The starting design is a nanobody that rests all three of its binding loops (CDR1, CDR2 and CDR3) against an HTH domain-containing protein from an Altiarchaeales archaeon.

Target sequence: MKSELSPIDNAIVKTIKDARRPISTYKLAKETKLSWSTVNSHCYKLKSFGILDMMSKRTPFGQKKMLWSVVKRR

Starting binder: QVQLVESGGSLVQPGGSLRLSCAASGRTFSILDVGWFRQAPGKEREFVAAIIWVIGRPNYADSAKGRFTLSRDNTKNTVYLQMNSLKPDDTAVYYCAARTRPSRSYSPAQFAYWGQGTQVTVSS

Modelled complex:
């Protein structure tokens, strides 16, 4: 039960799909009106389920920023 | 808890087409995949096609590629299997199945929820 998808997971995936580009945890939290920590934990869950991919980029100030996208074919 | 109801099975002639439907109800937000399996008499259930529920990405068995199309209607919690160029070898009971836990395989054991099946018969 705990390891199943929830309505929050469905909402996060829809938001990422609608963005049509990789989207940061921060922007996801803003768009879904959820806390950053809630979005972060659900995104990692969705990655473990094979639904999301994660990539990192550095900001102009050198900080590491995580971006989320739906898994592509292949 | 997820409930699945198949419909659309029929008798068709070789070369014909048929569309199967699978309506999901219950905790549909928990679904990872919904797919189709088939079982001919005396044979084991075999994978036909599945769709990742939340992203709508289908995957097909080799026997189905190019002839069958699996799609989801986002508004109805329903998946459709469009079967074209049907052959006698496609004769089977077609089962809709769903799973809520990740797995790399499409074996029947990895799917927790099953419909009752719908008969497809391809015969002249």
């Amino acid at each position: 039960m705990k390891s199943e998808l929830s309505p929050i997971d469905n909402a996060i995936v829809k938001t990422i799909k609608d963005a049509r580009r990789p989207i940061s945890t921060y922007k996801l939290a803003k768009e879904t009106k959820l806390s950053w920590s809630t979005v972060n934990s659900h995104c990692y869950k969705l990655k473990s389920f094979g639904i999301l991919d994660m990539m990192s980029k550095r900001t102009p100030f050198g900080q590491k920023k995580m971006l989320w996208s739906v898994v592509k074919r292949r | 808890q997820v409930q699945l109801v198949e419909s659309g099975g029929s008798l068709v002639q070789p070369g014909g087409s048929l569309r199967l439907s699978c309506a999901a109800s219950g905790r549909t937000f928990s679904i990872l995949d919904v797919g189709w399996f088939r079982q001919a008499p005396g044979k084991e259930r075999e994978f036909v096609a599945a769709i990742i529920w939340v992203i709508g990405r289908p995957n097909y068995a080799d026997s189905a590629k190019g002839r069958f199309t699996l799609s989801r209607d986002n508004t109805k919690n329903t998946v459709y299997l469009q079967m074209n160029s049907l052959k006698p070898d496609d004769t089977a009971v077609y089962y809709c199945a769903a799973r809520t836990r990740p797995s790399r395989s499409y074996s029947p054991a990895q799917f927790a929820y099953w419909g009752q099946g719908t008969q497809v018969t391809v015969s002249s």

All structures and binding effects described here are computed, and none is measured. Residues are numbered sequentially along each chain, without an antibody numbering scheme.

In the binder's CDR1, Arg27 and Ser30 meet target Glu4, Phe29 lies against target Ser6 and Pro7, and Leu32 covers target Phe49 and Ile51. In CDR2, Val54 and Ile55 reach a hydrophobic patch of target Val13, Ile51 and Val70, while Arg57 meets the target's basic tail at Lys72 and Arg73. In CDR3, Thr100 touches target Glu4 and Pro102 leans on target Phe49.

## Step 1: position 27

Q: Binder Arg27 forms a salt bridge with target Glu4. What comes of mutating arginine 27 to tyrosine?

A: Predicted affinity holds about level, and arginine stays. Tyrosine only brushes target Leu5, Ser6 and Pro7, which suggests the salt bridge is dispensable.

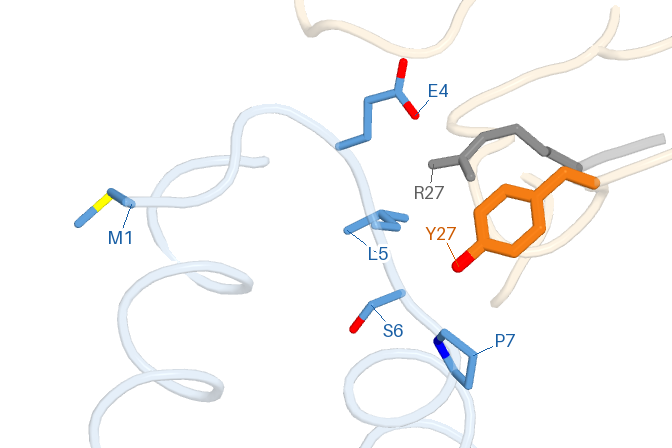
Arginine 27 (gray) to tyrosine (orange), with target Glu4, Leu5, Ser6 and Pro7 in blue. Dashes in these pictures mark polar contacts in a single prediction; the text goes by what most predictions agree on, which may be fewer bonds.

## Step 2: position 29

Q: Binder Phe29 rests on target Ser6 and Pro7, with a backbone hydrogen bond to target Asn10. How does phenylalanine 29 to tyrosine fare?

A: It is predicted to be tolerated, but is not kept. The same contacts form, so the hydroxyl seems to add little.

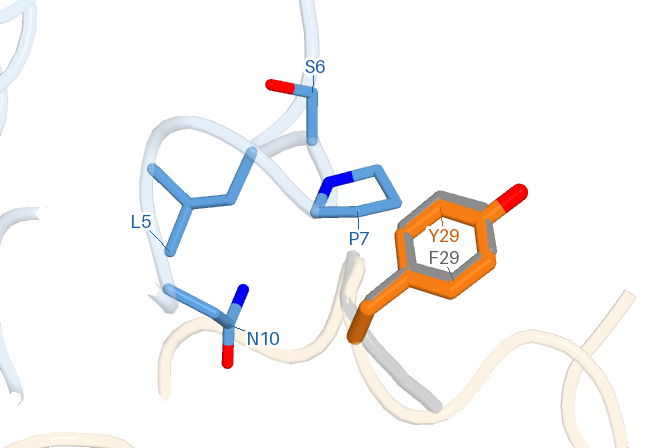
Phenylalanine 29 to tyrosine, beside target Ser6, Pro7 and Asn10.

## Step 3: position 29

Q: What about phenylalanine 29 to valine, at that same contact with target Ser6 and Pro7?

A: Predicted affinity falls sharply, and no reliable bound arrangement emerges. Valine is hydrophobic too, but probably cannot replace the ring's broad face.

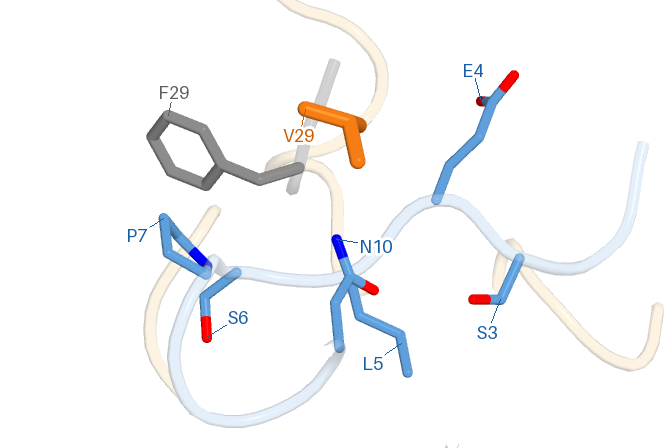
Phenylalanine 29 to valine, beside target Ser6, Pro7 and Asn10.

## Step 4: position 101

Q: In CDR3, binder Arg101 only grazes target Ser3. What does arginine 101 to glutamine do?

A: Predicted affinity rises, making this the best design so far. Glutamine lies against target Lys2 and hydrogen-bonds to the backbone of target Ser3. A neutral amide may suit the neighboring lysine better than another positive charge.

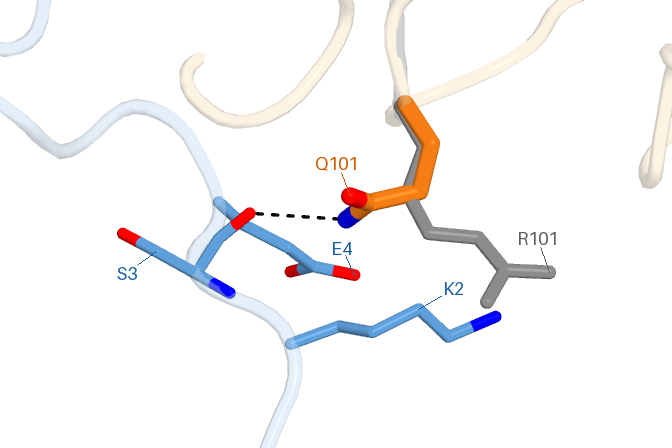
Arginine 101 to glutamine, near target Lys2, Ser3 and Glu4.

## Step 5: positions 29, 57 and 101

Q: Binder Phe29 touches target Ser6 and Pro7, Arg57 target Arg73, and Gln101 target Lys2 and Ser3. What follows from combining phenylalanine 29 to aspartate, arginine 57 to isoleucine and glutamine 101 to tyrosine?

A: The calculation strongly disfavors the set and cannot place the binder with confidence. Losing the ring at position 29 is a plausible cause, though no mutation is isolated.

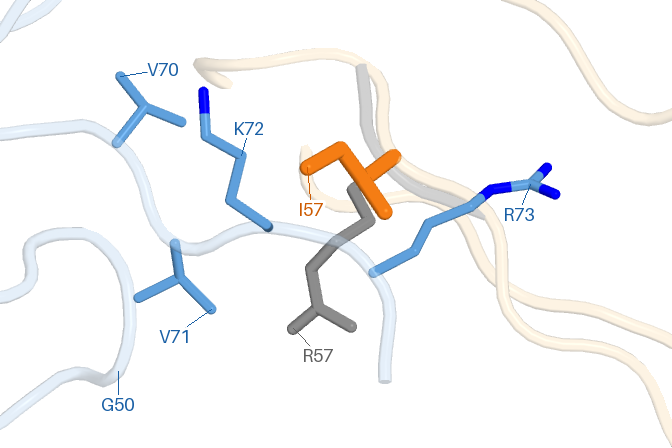
Arginine 57 to isoleucine, overlaid on the earlier design's pose, near target Val71, Lys72 and Arg73.

## Step 6: positions 29, 54 and 100

Q: Binder Phe29 sits on target Ser6 and Pro7, Val54 touches target Val13 and Ile51, and Thr100 hydrogen-bonds to target Glu4. How do phenylalanine 29 to tyrosine, valine 54 to leucine and threonine 100 to leucine fare together?

A: They are favored by the calculation, and all three carry forward. Tyr29 keeps the ring's contacts. Leu54 meets target Asn10 and Val13, with a backbone hydrogen bond to target Lys17, while Leu100 only skims target Glu4 and Phe49. Binder Ile55 gains contact with target Ile51, and Arg57 with target Val71. A snugger CDR2 may outweigh the looser hold on target Glu4, but no single mutation can be credited.

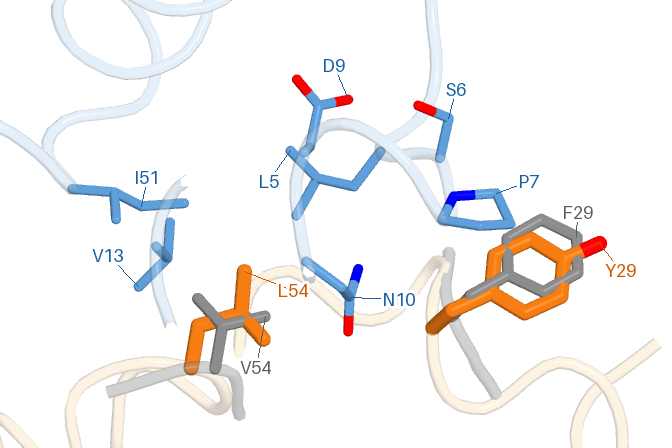
Valine 54 to leucine and phenylalanine 29 to tyrosine, with target Pro7, Asn10, Val13 and Ile51.

## Step 7: positions 29, 31 and 102

Q: Binder Tyr29 covers target Ser6 and Pro7, Ile31 grazes target Leu5, and Pro102 leans on target Phe49. What happens with tyrosine 29 to valine, isoleucine 31 to methionine and proline 102 to methionine?

A: The combination is predicted to be very damaging, leaving no dependable model of the complex. Valine at 29 could suffice to explain this, as in step 3, so the methionines cannot be judged.

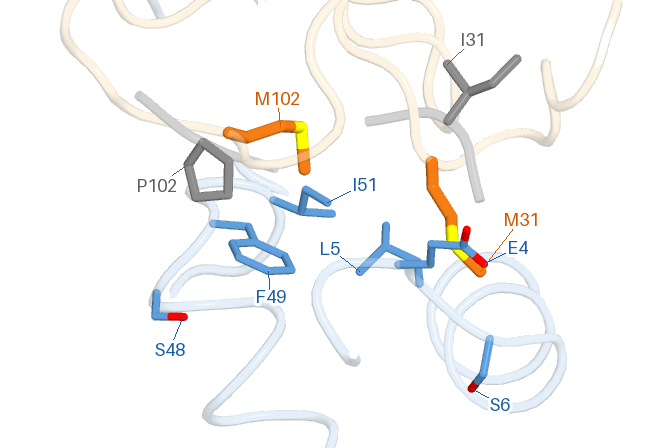
Proline 102 to methionine and isoleucine 31 to methionine, with target Leu5, Phe49 and Ile51.

## Step 8: position 101

Q: Binder Gln101 hydrogen-bonds to the backbone of target Ser3. What does reverting glutamine 101 to arginine do?

A: Predicted affinity hardly moves, and glutamine stays. Arginine makes only glancing contacts with target Lys2, Ser3, Glu4 and Phe49. Glutamine's earlier advantage apparently depends on the surrounding sequence.

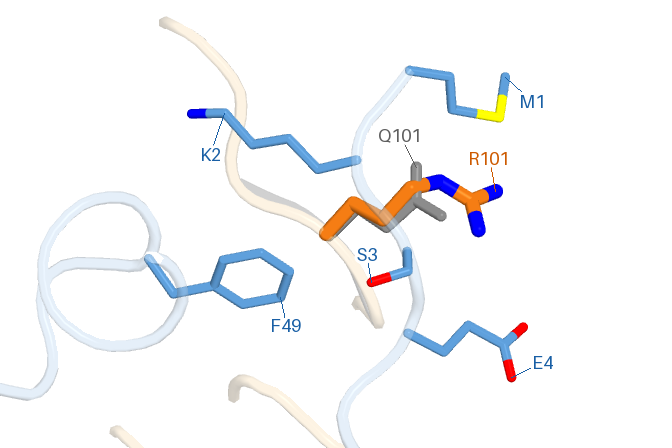
Glutamine 101 to arginine, near target Lys2, Ser3, Glu4 and Phe49.

## Step 9: position 29

Q: Binder Tyr29 lies across target Ser6 and Pro7. How does tyrosine 29 to serine fare?

A: Predicted affinity falls steeply, and the binder's placement becomes uncertain. Serine offers a hydroxyl without a ring, again suggesting that the ring is what matters.

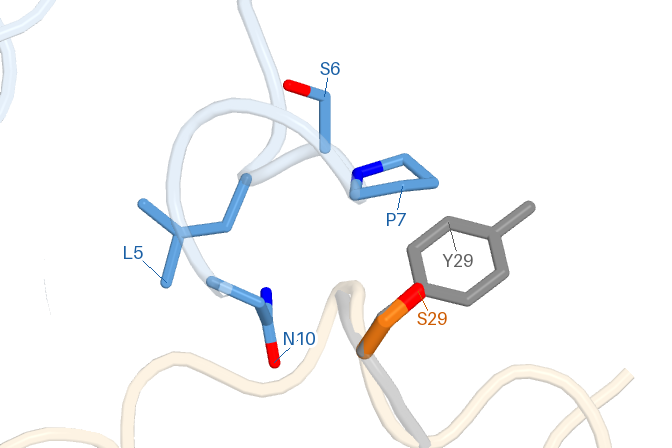
Tyrosine 29 to serine, overlaid on the earlier design's pose, beside target Ser6, Pro7 and Asn10.

## Step 10: position 57

Q: Binder Arg57 touches target Val71 and sits near target Arg74. What comes of arginine 57 to threonine?

A: The mutation is predicted to be advantageous and joins the best design so far. Threonine settles against target Arg73. Removing a positive charge probably relieves repulsion from the basic tail.

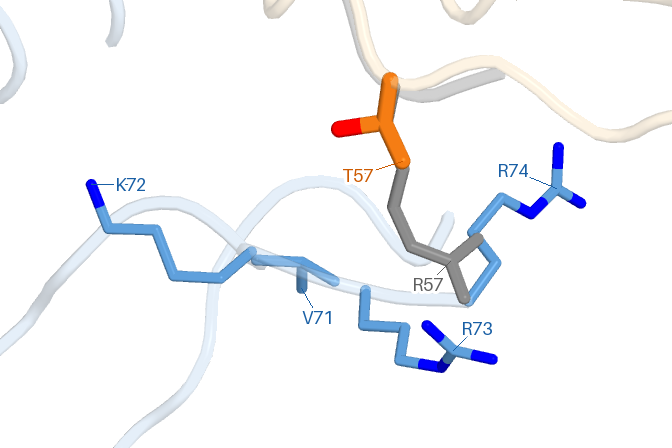
Arginine 57 to threonine, alongside target Val71, Arg73 and Arg74.

## Step 11: position 54

Q: Binder Leu54 fits against target Asn10 and Val13. What does leucine 54 to tyrosine do?

A: Predicted affinity falls. Tyrosine adds contacts with target Leu5 and Ile51 and a hydrogen bond to target Asn10. However, binder Tyr29 loses its own bond to that asparagine, Arg27 its salt bridge, and Leu32 its contact with target Leu5. The ring seems to gain contacts at CDR1's expense.

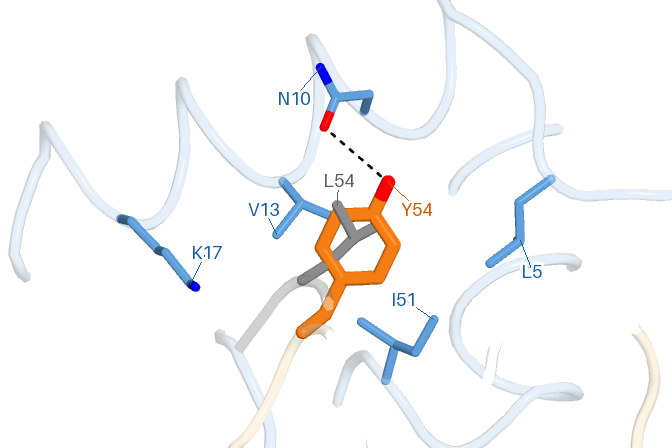
Leucine 54 to tyrosine, among target Leu5, Asn10, Val13 and Ile51.

## Step 12: position 33

Q: In CDR1, binder Asp33 has no consistent contact with the target. What follows from aspartate 33 to glutamate?

A: The calculation favors it, and it is kept. Glu33 forms a salt bridge with target Arg74, which binder Thr57 now touches too. One extra methylene likely brings the negative charge within reach.

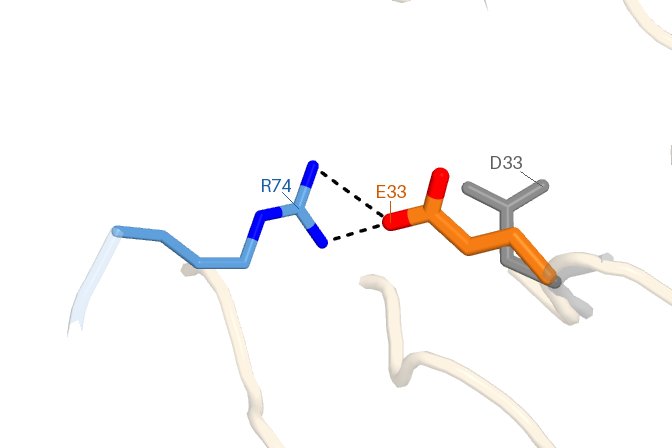
Aspartate 33 to glutamate, with target Arg74.

## Step 13: position 102

Q: Binder Pro102 leans on target Phe49. How does proline 102 to phenylalanine fare?

A: It is disfavored by the calculation. The new ring still meets target Phe49, so the contacts do not explain the loss. Proline's rigidity may help shape CDR3.

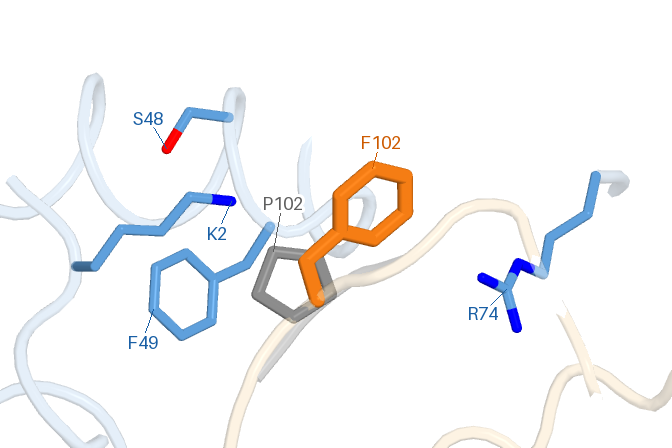
Proline 102 to phenylalanine, near target Ser48 and Phe49.

## Step 14: position 57

Q: Binder Thr57 hydrogen-bonds to the backbone of target Val71 and touches target Arg73 and Arg74. What about threonine 57 to serine?

A: Serine is predicted to be tolerated, though threonine stays. It merely brushes target Arg74, suggesting that step 10 owes more to removing arginine than to threonine's own contacts.

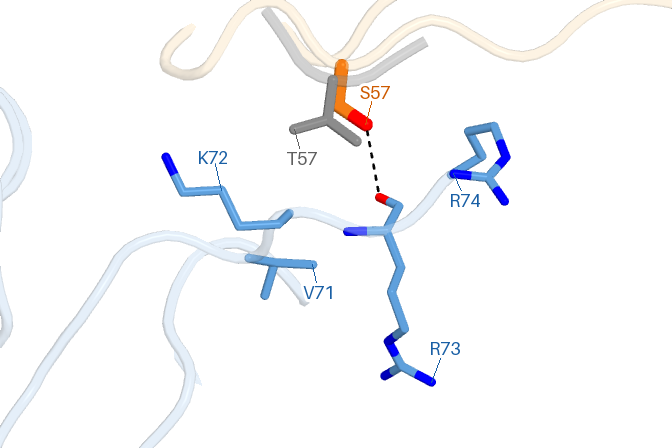
Threonine 57 to serine, alongside target Val71, Arg73 and Arg74.

## Step 15: position 29

Q: Binder Tyr29 still engages target Ser6, Pro7 and Asn10. What does tyrosine 29 to arginine do?

A: Predicted affinity falls a long way. Arginine only skims target Leu5, Pro7 and Asn10, and binder Glu33 loses its salt bridge. A long, flexible side chain seems no substitute for a flat ring.

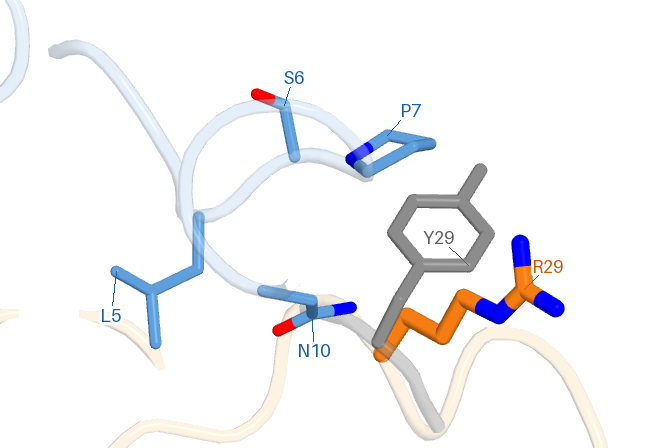
Tyrosine 29 to arginine, beside target Leu5, Pro7 and Asn10.

## Step 16: position 58

Q: In CDR2, binder Pro58 grazes target Arg74. What comes of proline 58 to arginine?

A: Predicted affinity is about unchanged, and proline stays. Arginine finds no lasting target partner, which may explain why its charge is tolerated. Binder Thr57 loses its hydrogen bond to target Val71 at little apparent cost.

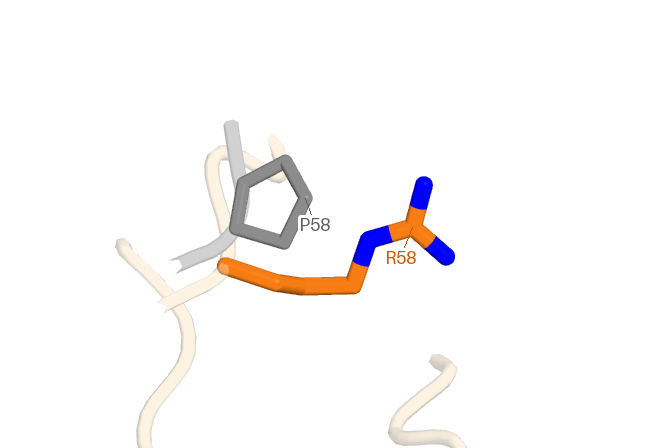
Proline 58 to arginine, with no target residue near enough to draw.

## Step 17: position 54

Q: Binder Leu54 touches target Asn10 and Val13, and its backbone bonds to target Lys17. How does leucine 54 to phenylalanine fare?

A: The calculation strongly disfavors it. Those contacts persist, but binder Thr57 loses its hold on target Val71 and Arg74. Given step 14, that hardly explains so large a drop. As with tyrosine, a ring may be too bulky here.

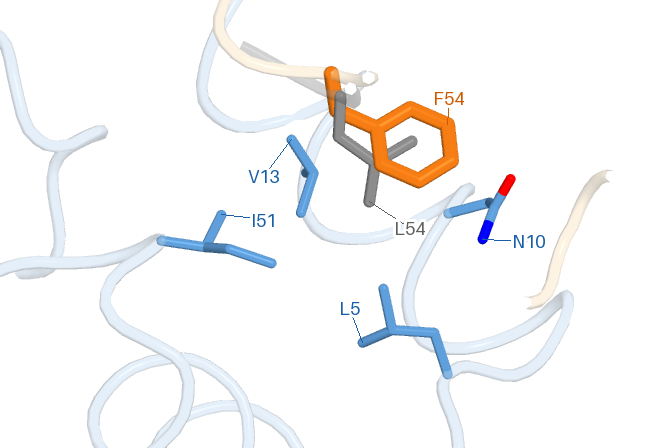
Leucine 54 to phenylalanine, among target Leu5, Asn10, Val13 and Ile51.

## Step 18: positions 31, 32 and 100

Q: Binder Ile31 grazes target Leu5, Leu32 nestles against target Leu5, Phe49 and Ile51, and Leu100 skims target Glu4 and Phe49. What follows from isoleucine 31 to tyrosine, leucine 32 to isoleucine and leucine 100 to asparagine?

A: Together they are predicted to be severely damaging, and no trustworthy binding geometry results. Altered branching at 32 might spoil a close hydrophobic fit, but any of the three could be responsible.

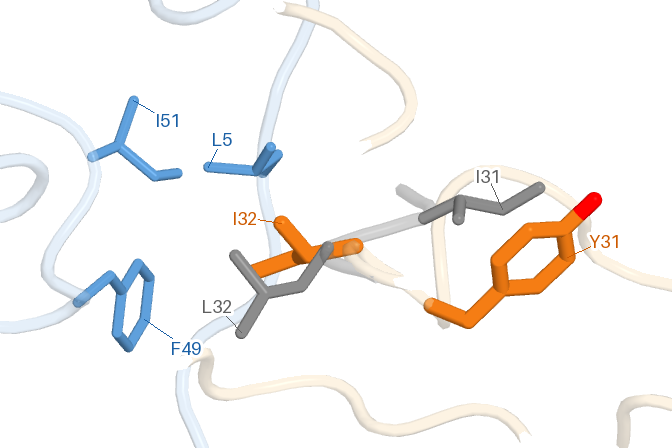
Leucine 32 to isoleucine and isoleucine 31 to tyrosine, with target Leu5, Phe49 and Ile51.

## Step 19: positions 27, 55 and 100

Q: Binder Arg27 and Leu100 lightly touch target Glu4, while Ile55 rests on target Ile51, Val70 and Val71. What happens with arginine 27 to lysine, isoleucine 55 to methionine and leucine 100 to tryptophan?

A: Predicted affinity falls heavily, although Lys27 forms a salt bridge with target Glu4 and Trp100 presses against it. Binder Met55 keeps target Ile51 and Val70 but loses Val71, to which binder Thr57 also stops bonding. A looser CDR2 or tryptophan's bulk may contribute, but the effects cannot be separated.

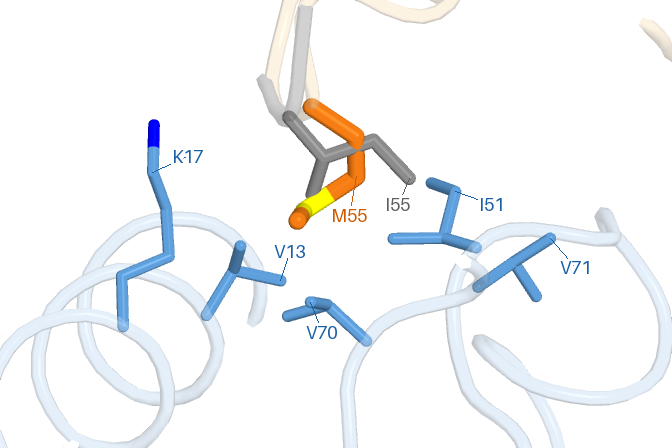
Isoleucine 55 to methionine, near target Ile51, Val70 and Val71.

## The resulting design

The overall best design comes from step 12, with predicted affinity far above the start. It carries phenylalanine 29 to tyrosine, aspartate 33 to glutamate, valine 54 to leucine, arginine 57 to threonine, threonine 100 to leucine and arginine 101 to glutamine.

Final binder: QVQLVESGGSLVQPGGSLRLSCAASGRTYSILEVGWFRQAPGKEREFVAAIIWLIGTPNYADSAKGRFTLSRDNTKNTVYLQMNSLKPDDTAVYYCAARLQPSRSYSPAQFAYWGQGTQVTVSS

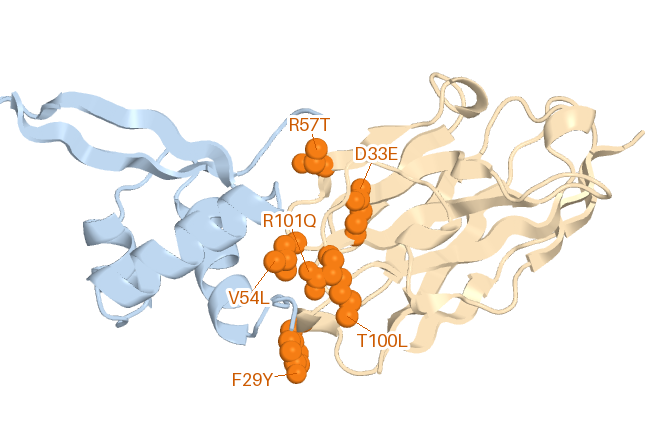
The whole final complex, with the target pale blue, the binder pale orange and side chains that differ from the start as orange spheres.

## What this target wants

The predictions most clearly favor an aromatic ring, phenylalanine or tyrosine, at binder position 29, over target Ser6 and Pro7. The favored design covers the target's hydrophobic surface with aliphatic side chains at binder positions 32, 54 and 55 and proline at 102, though 32 and 55 are never tested alone.

Near the target's basic tail, the predictions favor glutamate at binder position 33 and a small, neutral threonine or serine at 57. Glutamine at binder position 101 helps in one setting only, and the salt bridge from 27 appears optional.

They argue against small or charged residues at binder position 29, aromatic rings at 54, phenylalanine at 102 and arginine at 57. Extra contacts at one position need not raise predicted affinity, especially when another loop loses its own.